The problem at this site was one of mixed chemistry. The target offered a strand surface where aromatic and greasy side chains sat close to a cluster of acidic ones. A binder had to bury the first group without leaving the second unanswered. The target was a DUF2283 domain-containing protein from Archaea, and the binder was a nanobody, which reaches its target mainly through three loops, CDR1, CDR2 and CDR3.

Target sequence: MEGAMRIYYDEEGDYLTIFIGDSKPNYGEEIAEDITLFKDEETNEIIGIGILNFRERAKSLKDIELNLPFKVNFSALSV

Starting nanobody: QVQLVESGGGSVQAGGSLRLSCAASGSTSSLRAAGWFRQAPGKEREGVAALNTRIGTPYYANSVKGRFTVSLDNAKNTVYLQMNSLKPEDTALYYCAAPAKAISGMLQPDKYDYWGQGTQVTVSA

This is the structural model for those sequences.
């Protein structure tokens, strides 16, 4: 899985989404309370994650654990 | 404050197709999800398909994945359920629903607040 990491936050809904790569047809699979995996419609590969109640989790000062099924290469970020 | 009206139900032979529509009106700008549910006689209401209306992500029950497609026309505030390869076991009263807020449990009926009156789908062998 390669491509830009796209992050979108719906502030009113408190919903964070993270996708890797180009936009493509996908579907959601809820794997835990408030956690959705986004999967490629054709390959069923995981291409993103959705986190409901994101601000609520951050306000608790708890670690936000993301069980990412792919590795993120932070050294490739442009600033 | 949201009204939902389903249409497109009817009778079809197995293997056929139908497209259900759900027109939303009222305070629709804050909606984040829409769902399709069904209830056959003697059974509990079950989730069929749902859509995150902000990012366009669909969710499907395993029994309909690959056969049904949920979509949204933002200009018409209308959610569609395209049902292909219909089977007799798809016979049910189909409901459109929407929650008042962002939810987890997209296919769980108890997470939804606004409901239509339903449209009947009958699939004959």
């Amino acid at each position: 899985m390669e491509g830009a990491m796209r992050i979108y936050y719906d502030e009113e809904g408190d919903y964070l989404t993270i996708f890797i790569g180009d936009s493509k047809p996908n579907y959601g699979e809820e794997i835990a309370e408030d956690i959705t995996l986004f999967k490629d419609e054709e390959t069923n590969e995981i291409i993103g994650i959705g986190i409901l109640n994101f601000r609520e989790r951050a306000k608790s000062l708890k670690d936000i654990e993301l069980n990412l099924p792919f590795k993120v290469n932070f050294s490739a970020l442009s600033v | 404050q949201v009204q939902l009206v389903e249409s497109g139900g009817g009778s079809v032979q197995a293997g056929g197709s139908l497209r259900l529509s759900c027109a939303a009106s009222g305070s629709t700008s804050s909606l984040r999800a829409a769902g399709w549910f069904r209830q056959a006689p003697g059974k509990e209401r079950e989730g069929v398909a749902a859509l995150n209306t902000r990012i366009g992500t669909p969710y499907y029950a395993n029994s309909v994945k690959g056969r049904f497609t949920v979509s949204l026309d933002n200009a018409k505030n209308t959610v569609y359920l395209q049902m292909n390869s219909l089977k007799p076991e798809d016979t049910a009263l189909y409901y459109c629903a929407a929650p008042a807020k962002a939810i987890s449990g997209m296919l769980q009926p108890d997470k939804y607040d606004y409901w239509g009156q339903g449209t009947q789908v009958t699939v004959s062998a």

Residues were numbered sequentially along each chain, not by an antibody scheme. Every structure and every binding outcome here came from computation; nothing was measured at the bench.

In the starting model, the binder's CDR1 residue Arg32 formed salt bridges with the target's Asp10 and Glu12. CDR2 covered the target's Tyr8, Tyr27 and Phe38, while CDR3 lay along Glu30 and Asp34. Each variant below carried one mutation and was compared with the template, the best design up to that point.

## Variant 1: Thr57Val

The first mutation was in CDR2. The binder's Thr57 packed against two aromatic residues of the target, Tyr27 and Phe38. Valine is close to threonine in size but has a methyl group in place of the hydroxyl.

Thr57Val was predicted to make the nanobody bind the target better, and it became the new template. Val57 touched the same two residues, so the contacts alone didn't explain the gain. A plausible reason is that a fully nonpolar side chain suits an aromatic surface better than one carrying a hydroxyl.

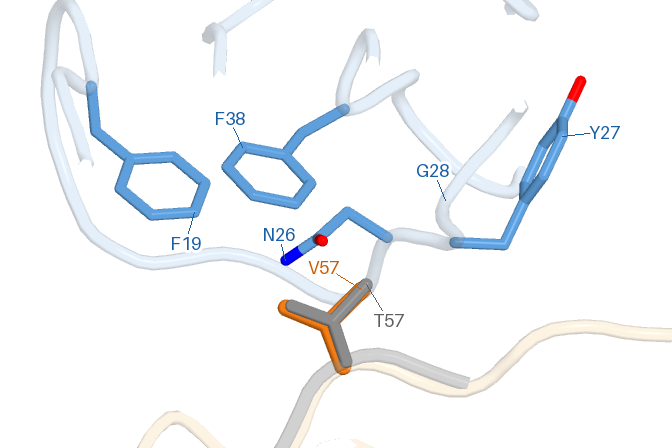
Close-up of Thr57Val, with the old side chain in gray, the new one in orange and the target's Phe19, Asn26, Tyr27, Gly28 and Phe38 in blue. Only one of the repeated predictions is pictured each time, with dashes for its possible hydrogen bonds; only those that persist from model to model count as bonds in the text.

## Variant 2: Ile103Trp

Next came CDR3, where the binder's Ile103 only grazed the target's Leu52. Tryptophan offered a much larger aromatic surface at the same position.

Set against the template, the Ile103Trp variant was predicted to be the inferior binder, so the template stayed as it was. Trp103 did pack against Tyr15 and Leu52, but the neighboring Ala102 lost its contact with the target's Gly13. The bulky ring may have gained its own contacts at the expense of the loop's fit.

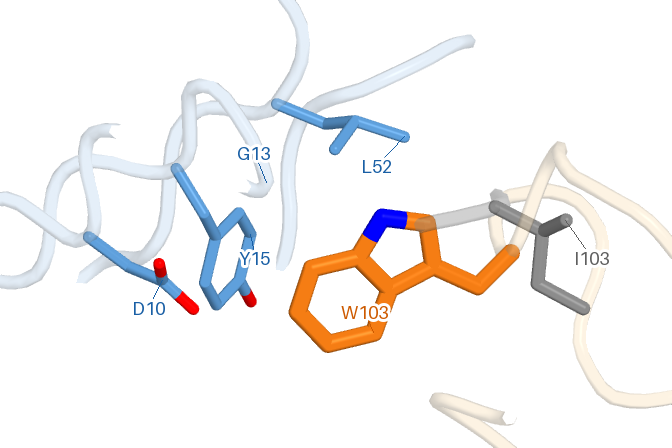
Close-up of Ile103Trp beside the target's Asp10, Gly13, Tyr15 and Leu52.

## Variant 3: Ser104Lys

One position along, the binder's Ser104 was a small polar residue resting against the target's Asp34. Lysine brought length and a positive charge to a neighborhood that also held Glu33.

The predicted affinity class for Ser104Lys was compromised, and the mutation was not kept. Lys104 formed a salt bridge with Glu33 and packed against Leu52, but the contact with Asp34 was gone. The new charge pair apparently did not repay the loss of the small residue's close fit.

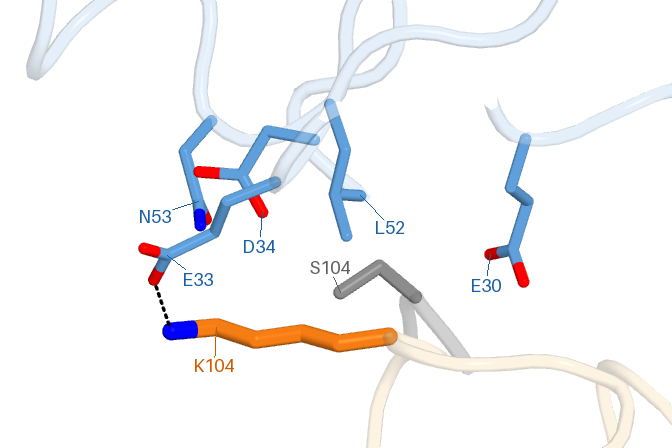
Close-up of Ser104Lys near the target's Glu30, Glu33, Asp34, Leu52 and Asn53.

## Variant 4: Tyr59Val

Back in CDR2, the binder's Tyr59 lay across three target residues: Gly28, Glu30 and Thr36. Valine is nonpolar, but far smaller, and it has neither a ring nor a hydroxyl.

With Tyr59Val in place, the modelled interaction with the target was severely undermined, and the template was retained. Val59 reached only Gly28. In CDR3, Met106 also stopped packing against Glu30. The likely reason is size: valine was too small to cover the surface that tyrosine had covered.

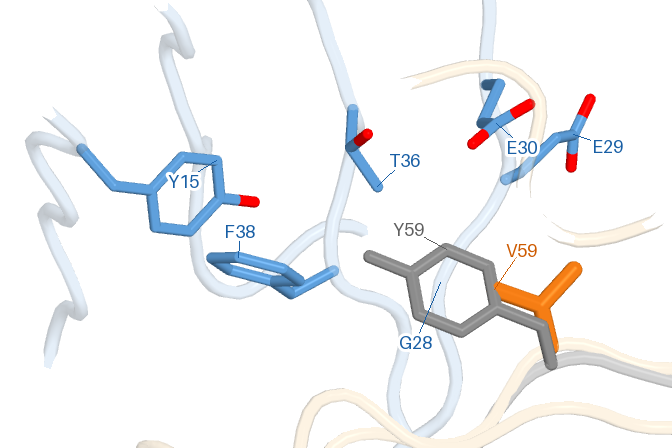
Close-up of Tyr59Val with the target's Tyr15, Gly28, Glu29, Glu30, Thr36 and Phe38.

## Variant 5: Gly105His

The binder's Gly105, in CDR3, had no side chain to offer. Its contribution was a hydrogen bond from its backbone to the target's Glu30. Histidine added a ring that could interact with the acidic residues nearby.

Gly105His was a likely setback by prediction, and it was dropped. The backbone hydrogen bond survived, His105 added another to Glu33, and Pro58 picked up a contact with Asn26. Against that, Met106 lost its packing on Glu30. The contacts don't settle the matter, though a bulky ring in place of glycine may have disturbed the loop.

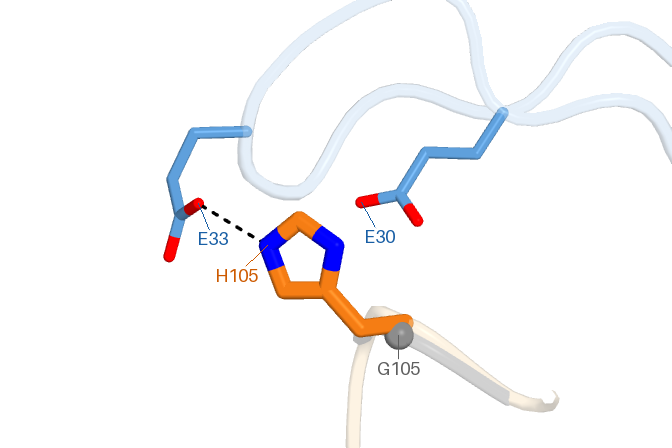
Close-up of Gly105His facing the target's Glu30 and Glu33.

## Variant 6: Arg54Glu

The binder's Arg54, in CDR2, sat at the edge of the interface and only just reached the target's Asp10. Glutamate reversed its charge.

The Arg54Glu mutation was predicted to make the nanobody bind the target no differently, and the template did not change. Glu54 gained a hydrogen bond to Tyr8 but placed a negative charge close to Asp10, which is also negative. The benefit and the repulsion may roughly have cancelled.

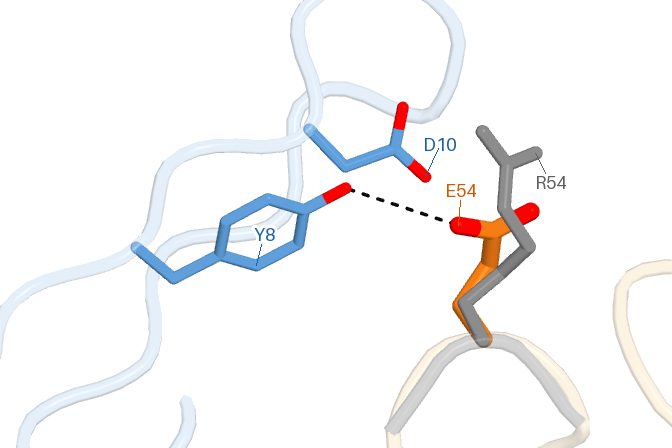
Close-up of Arg54Glu beside the target's Tyr8 and Asp10.

## Variant 7: Asn52Arg

Also in CDR2, the binder's Asn52 made little more than glancing contact with the target's Tyr15. Arginine was longer, positively charged and rich in hydrogen-bonding groups.

Compared with the template, the Asn52Arg variant was predicted to be superior, and it was carried forward alongside Val57. Arg52 both packed against Tyr15 and hydrogen-bonded to it, and Tyr59 gained a hydrogen bond to Thr36. The longer side chain probably turned a near miss into a real contact.

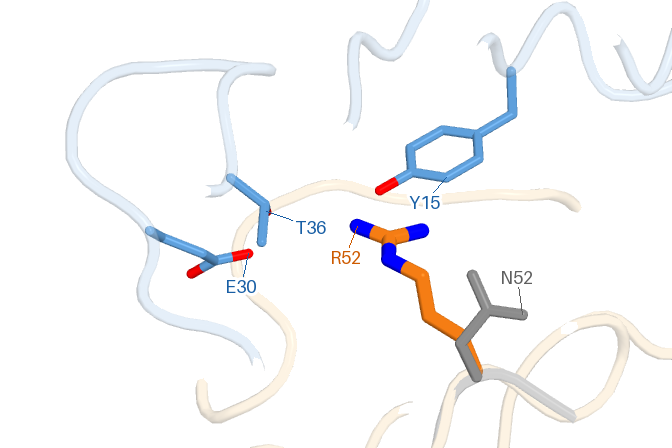
Close-up of Asn52Arg near the target's Tyr15, Glu30 and Thr36.

## Variant 8: Tyr59Trp

Position 59 came up again, now on the template with Arg52 and Val57. The binder's Tyr59 packed on Gly28, Glu30 and Thr36 and hydrogen-bonded to Thr36. Tryptophan kept the aromatic character but was larger and had no hydroxyl.

The expected affinity class for Tyr59Trp was compromised, so tyrosine stayed. Trp59 packed on Gly28, Thr36 and Phe38, but lost Glu30 and the hydrogen bond to Thr36. Arg52 lost its hydrogen bond to Tyr15, and Met106 its packing on Glu30. Arg54 did form salt bridges with Asp10 and Glu12, evidently not enough to compensate. The missing hydroxyl probably mattered.

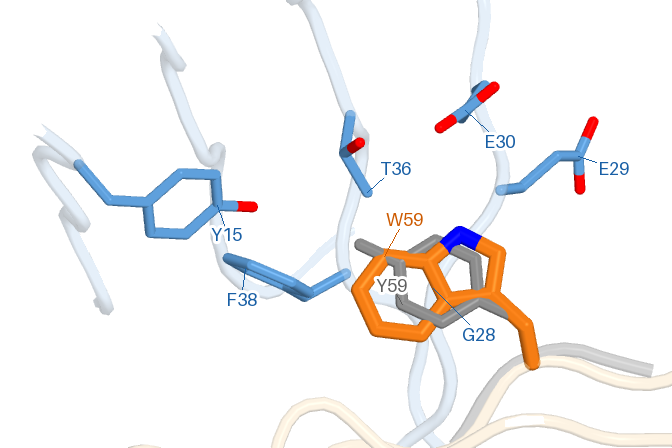
Close-up of Tyr59Trp on the template with Arg52, showing the target's Tyr15, Gly28, Glu29, Glu30, Thr36 and Phe38.

## Variant 9: Ala100Lys

The binder's Ala100 was in CDR3 but had no steady contact with the target. Lysine gave it a long, charged side chain.

Once Ala100Lys was made, the modelled interaction with the target was preserved, neither better nor worse, and the mutation was not adopted. Lys100 found no steady partner either. A residue that doesn't meet the target would be expected to have little effect.

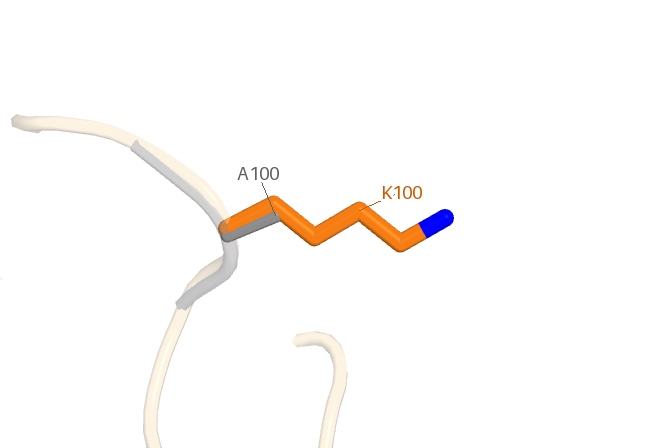
Close-up of Ala100Lys, with no target residue near enough to be drawn.

## Variant 10: Arg32His

In CDR1, the binder's Arg32 packed against the target's Asp10 and Glu12 and formed salt bridges with both. Histidine was smaller and, at neutral pH, mostly uncharged.

Arg32His was a likely improvement by prediction, and it joined Arg52 and Val57 in the template. His32 kept only its packing on Glu12. Arg54, however, now packed on both acidic residues and formed a salt bridge with Asp10. One reading is that the smaller residue left the acidic pair to Arg54, so the charge pairing was moved rather than lost.

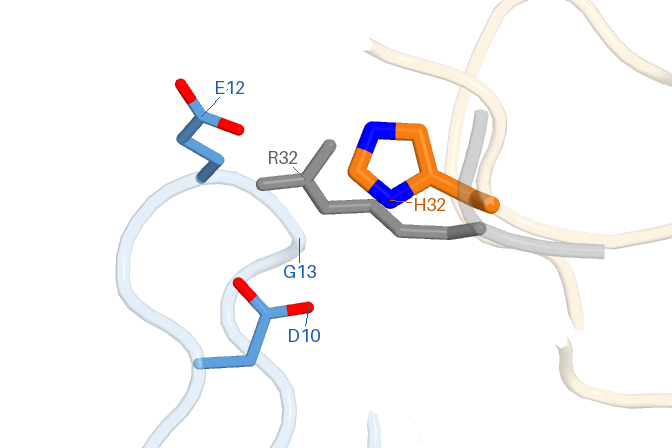
Close-up of Arg32His beside the target's Asp10, Glu12 and Gly13.

## Variant 11: Tyr59Trp, on the new template

The same tryptophan was tried again now that His32 was in place. The binder's Tyr59 still packed on Gly28, Glu30 and Thr36, with its hydrogen bond to Thr36.

Tyr59Trp was again predicted to make the nanobody bind the target worse, and it was set aside. Trp59 held on to Gly28 and Thr36 by packing alone. Elsewhere, Arg52 lost its hydrogen bond to Tyr15, Arg54 its packing on Asp10, and Ile55 its packing on Tyr15. As before, tryptophan could not replace the tyrosine hydroxyl, and its extra bulk may have disturbed the neighbors.

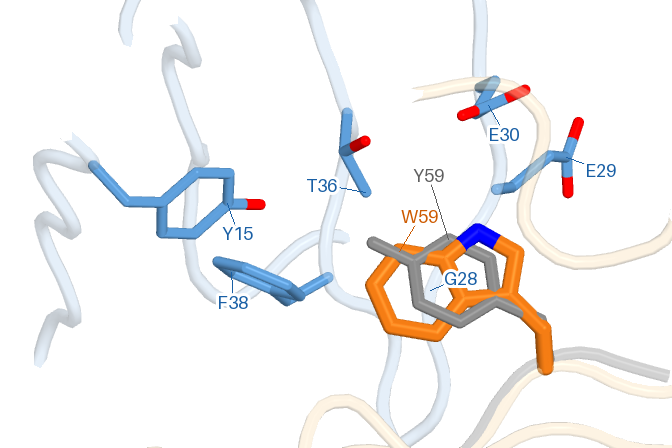
Close-up of Tyr59Trp on the template with His32, showing the target's Tyr15, Gly28, Glu29, Glu30, Thr36 and Phe38.

## Variant 12: Pro58Thr

The binder's Pro58, in CDR2, packed against the target's Tyr27, while its backbone hydrogen-bonded to the backbone of Gly28. Threonine was more polar and lacked proline's rigid ring.

Set against the template, the Pro58Thr variant was predicted to be far inferior, and proline was kept. The backbone hydrogen bond remained, but the packing on Tyr27 did not. Ile55 lost Phe38, Val57 lost Tyr27, and Ser104 lost its hydrogen bond to Asp34. Proline's nonpolar ring probably suited Tyr27, and its rigidity may have helped hold the loop in shape.

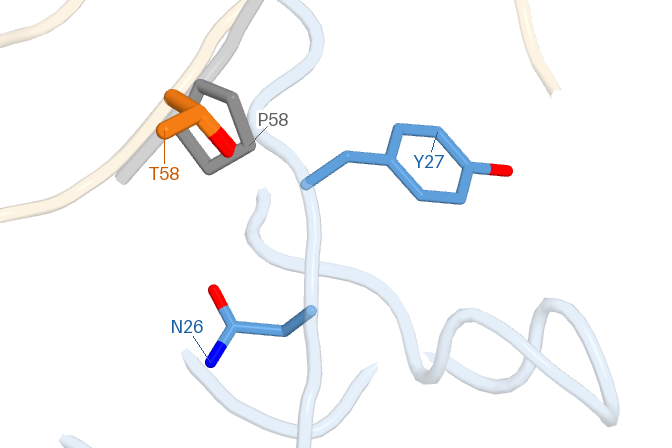
Close-up of Pro58Thr next to the target's Asn26 and Tyr27.

## Variant 13: Val57Ile

The binder's Val57, brought in by the first variant, packed on Tyr27 and Phe38. Isoleucine was just as nonpolar and one carbon larger.

The predicted affinity class for Val57Ile was unaltered, and valine stayed. Ile57 kept Phe38 but not Tyr27. Arg52 gained a salt bridge with Glu30 and Pro58 a contact with Asn26, while Ile55 lost Phe38 and Ser104 its hydrogen bond to Asp34. These gains and losses may have balanced, with the greasy character at position 57 unchanged.

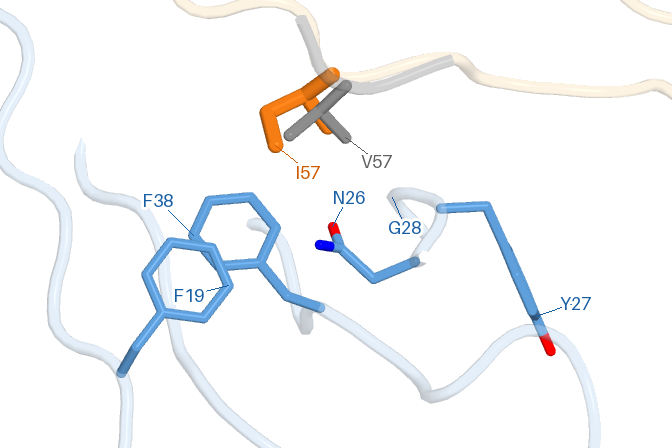
Close-up of Val57Ile with the target's Phe19, Asn26, Tyr27, Gly28 and Phe38.

## Variant 14: Met106Lys

In CDR3, the binder's Met106 packed on the target's Glu30 and hydrogen-bonded to it through its backbone. Lysine was of similar length but positively charged, next to an acidic residue.

Once Met106Lys was made, the computed interaction was badly undermined, and methionine was kept. The modelling gave no reliable placement for this variant, so there were no new contacts to examine. Simple charge attraction would have favored lysine, so the cause remains open; the loss of a nonpolar side chain is one possibility.

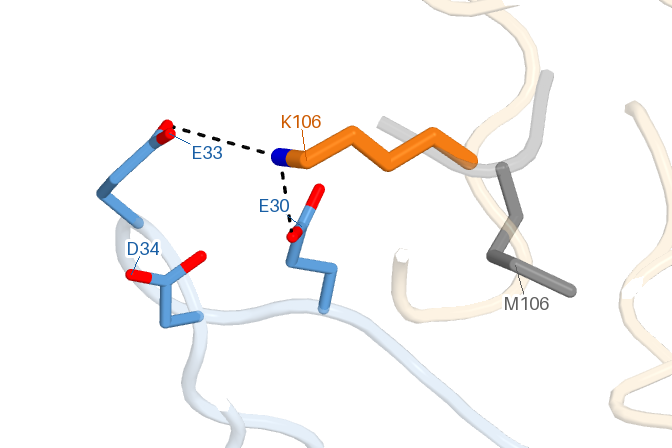
Close-up of Met106Lys near the target's Glu30, Glu33 and Asp34.

## Variant 15: Arg52Pro

The binder's Arg52, acquired earlier, packed on Tyr15 and hydrogen-bonded to it. Proline was short, rigid and uncharged.

Arg52Pro was expected to be a large setback, and it was rejected. Here too the model could not place the binder with confidence. Proline's side chain cannot form the hydrogen bond that arginine made, which probably explains at least part of the loss.

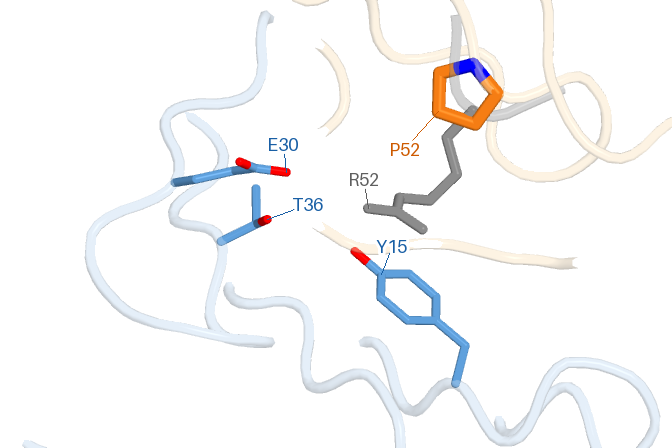
Close-up of Arg52Pro beside the target's Tyr15, Glu30 and Thr36.

## Variant 16: Arg52Tyr

Tyrosine was tried at the same position. Unlike proline, it could still stack and hydrogen-bond, though without arginine's positive charge.

Arg52Tyr was predicted to make the nanobody bind the target much worse, and Arg52 stayed. Tyr52 packed on Tyr15 and hydrogen-bonded to Asp10, and Pro58 touched Asn26. But Arg54 lost its packing on Glu12, and Ile55 its packing on Tyr15. Losing a positive charge on so acidic a surface may have been part of the cost.

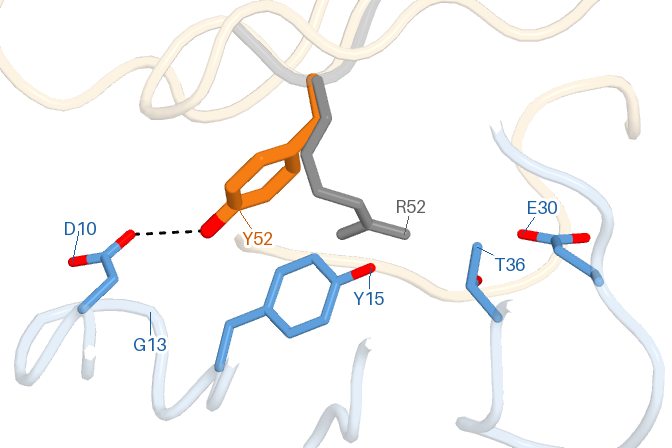
Close-up of Arg52Tyr with the target's Asp10, Gly13, Tyr15, Glu30 and Thr36.

## The design that emerged

The best design carried three mutations: Arg32His, Asn52Arg and Thr57Val. It was predicted to bind far better than the starting nanobody, with moderate confidence in the modelled interface.

Final nanobody: QVQLVESGGGSVQAGGSLRLSCAASGSTSSLHAAGWFRQAPGKEREGVAALRTRIGVPYYANSVKGRFTVSLDNAKNTVYLQMNSLKPEDTALYYCAAPAKAISGMLQPDKYDYWGQGTQVTVSA

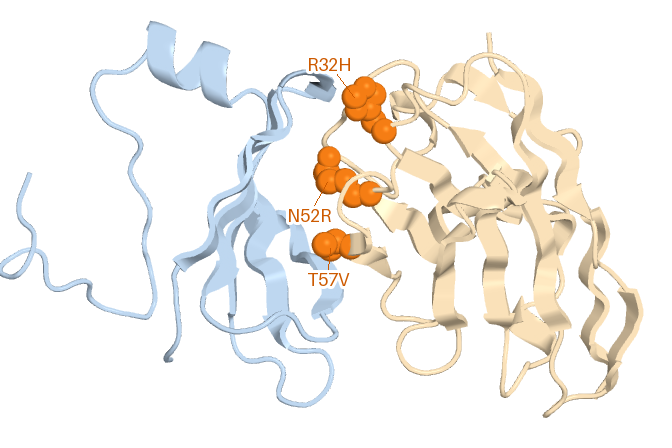
The whole final complex, with the target in pale blue, the nanobody in pale orange and the side chains changed from the start shown as orange spheres.

## What this target wanted from a binder

The predictions favored a CDR2 that was greasy in the middle and positively charged beside it. Position 57 wanted a branched nonpolar side chain: valine beat threonine, and isoleucine did about as well as valine. Position 58 favored proline against Tyr27. Position 59 favored tyrosine, whose ring and hydroxyl together served Gly28, Glu30 and Thr36; valine was too small, and tryptophan fell short on two templates.

Position 52 favored arginine against Tyr15, ahead of asparagine, proline and tyrosine. The acidic pair, Asp10 and Glu12, was best met by Arg54 with histidine at position 32. Glutamate at 54 had looked neutral, but only before Arg54 took on that role, so its cost in the final design is unknown.

In CDR3, the predictions favored leaving Ile103, Ser104, Gly105 and Met106 alone. Each was tested with only one replacement, so the lesson is caution, not a rule. Position 100 made no contact and seemed indifferent to lysine.

The broader warning was against judging a mutation by its own new contacts. Trp103, Lys104, His105 and Tyr52 all gained some, yet were predicted to bind worse, often as neighboring residues lost theirs.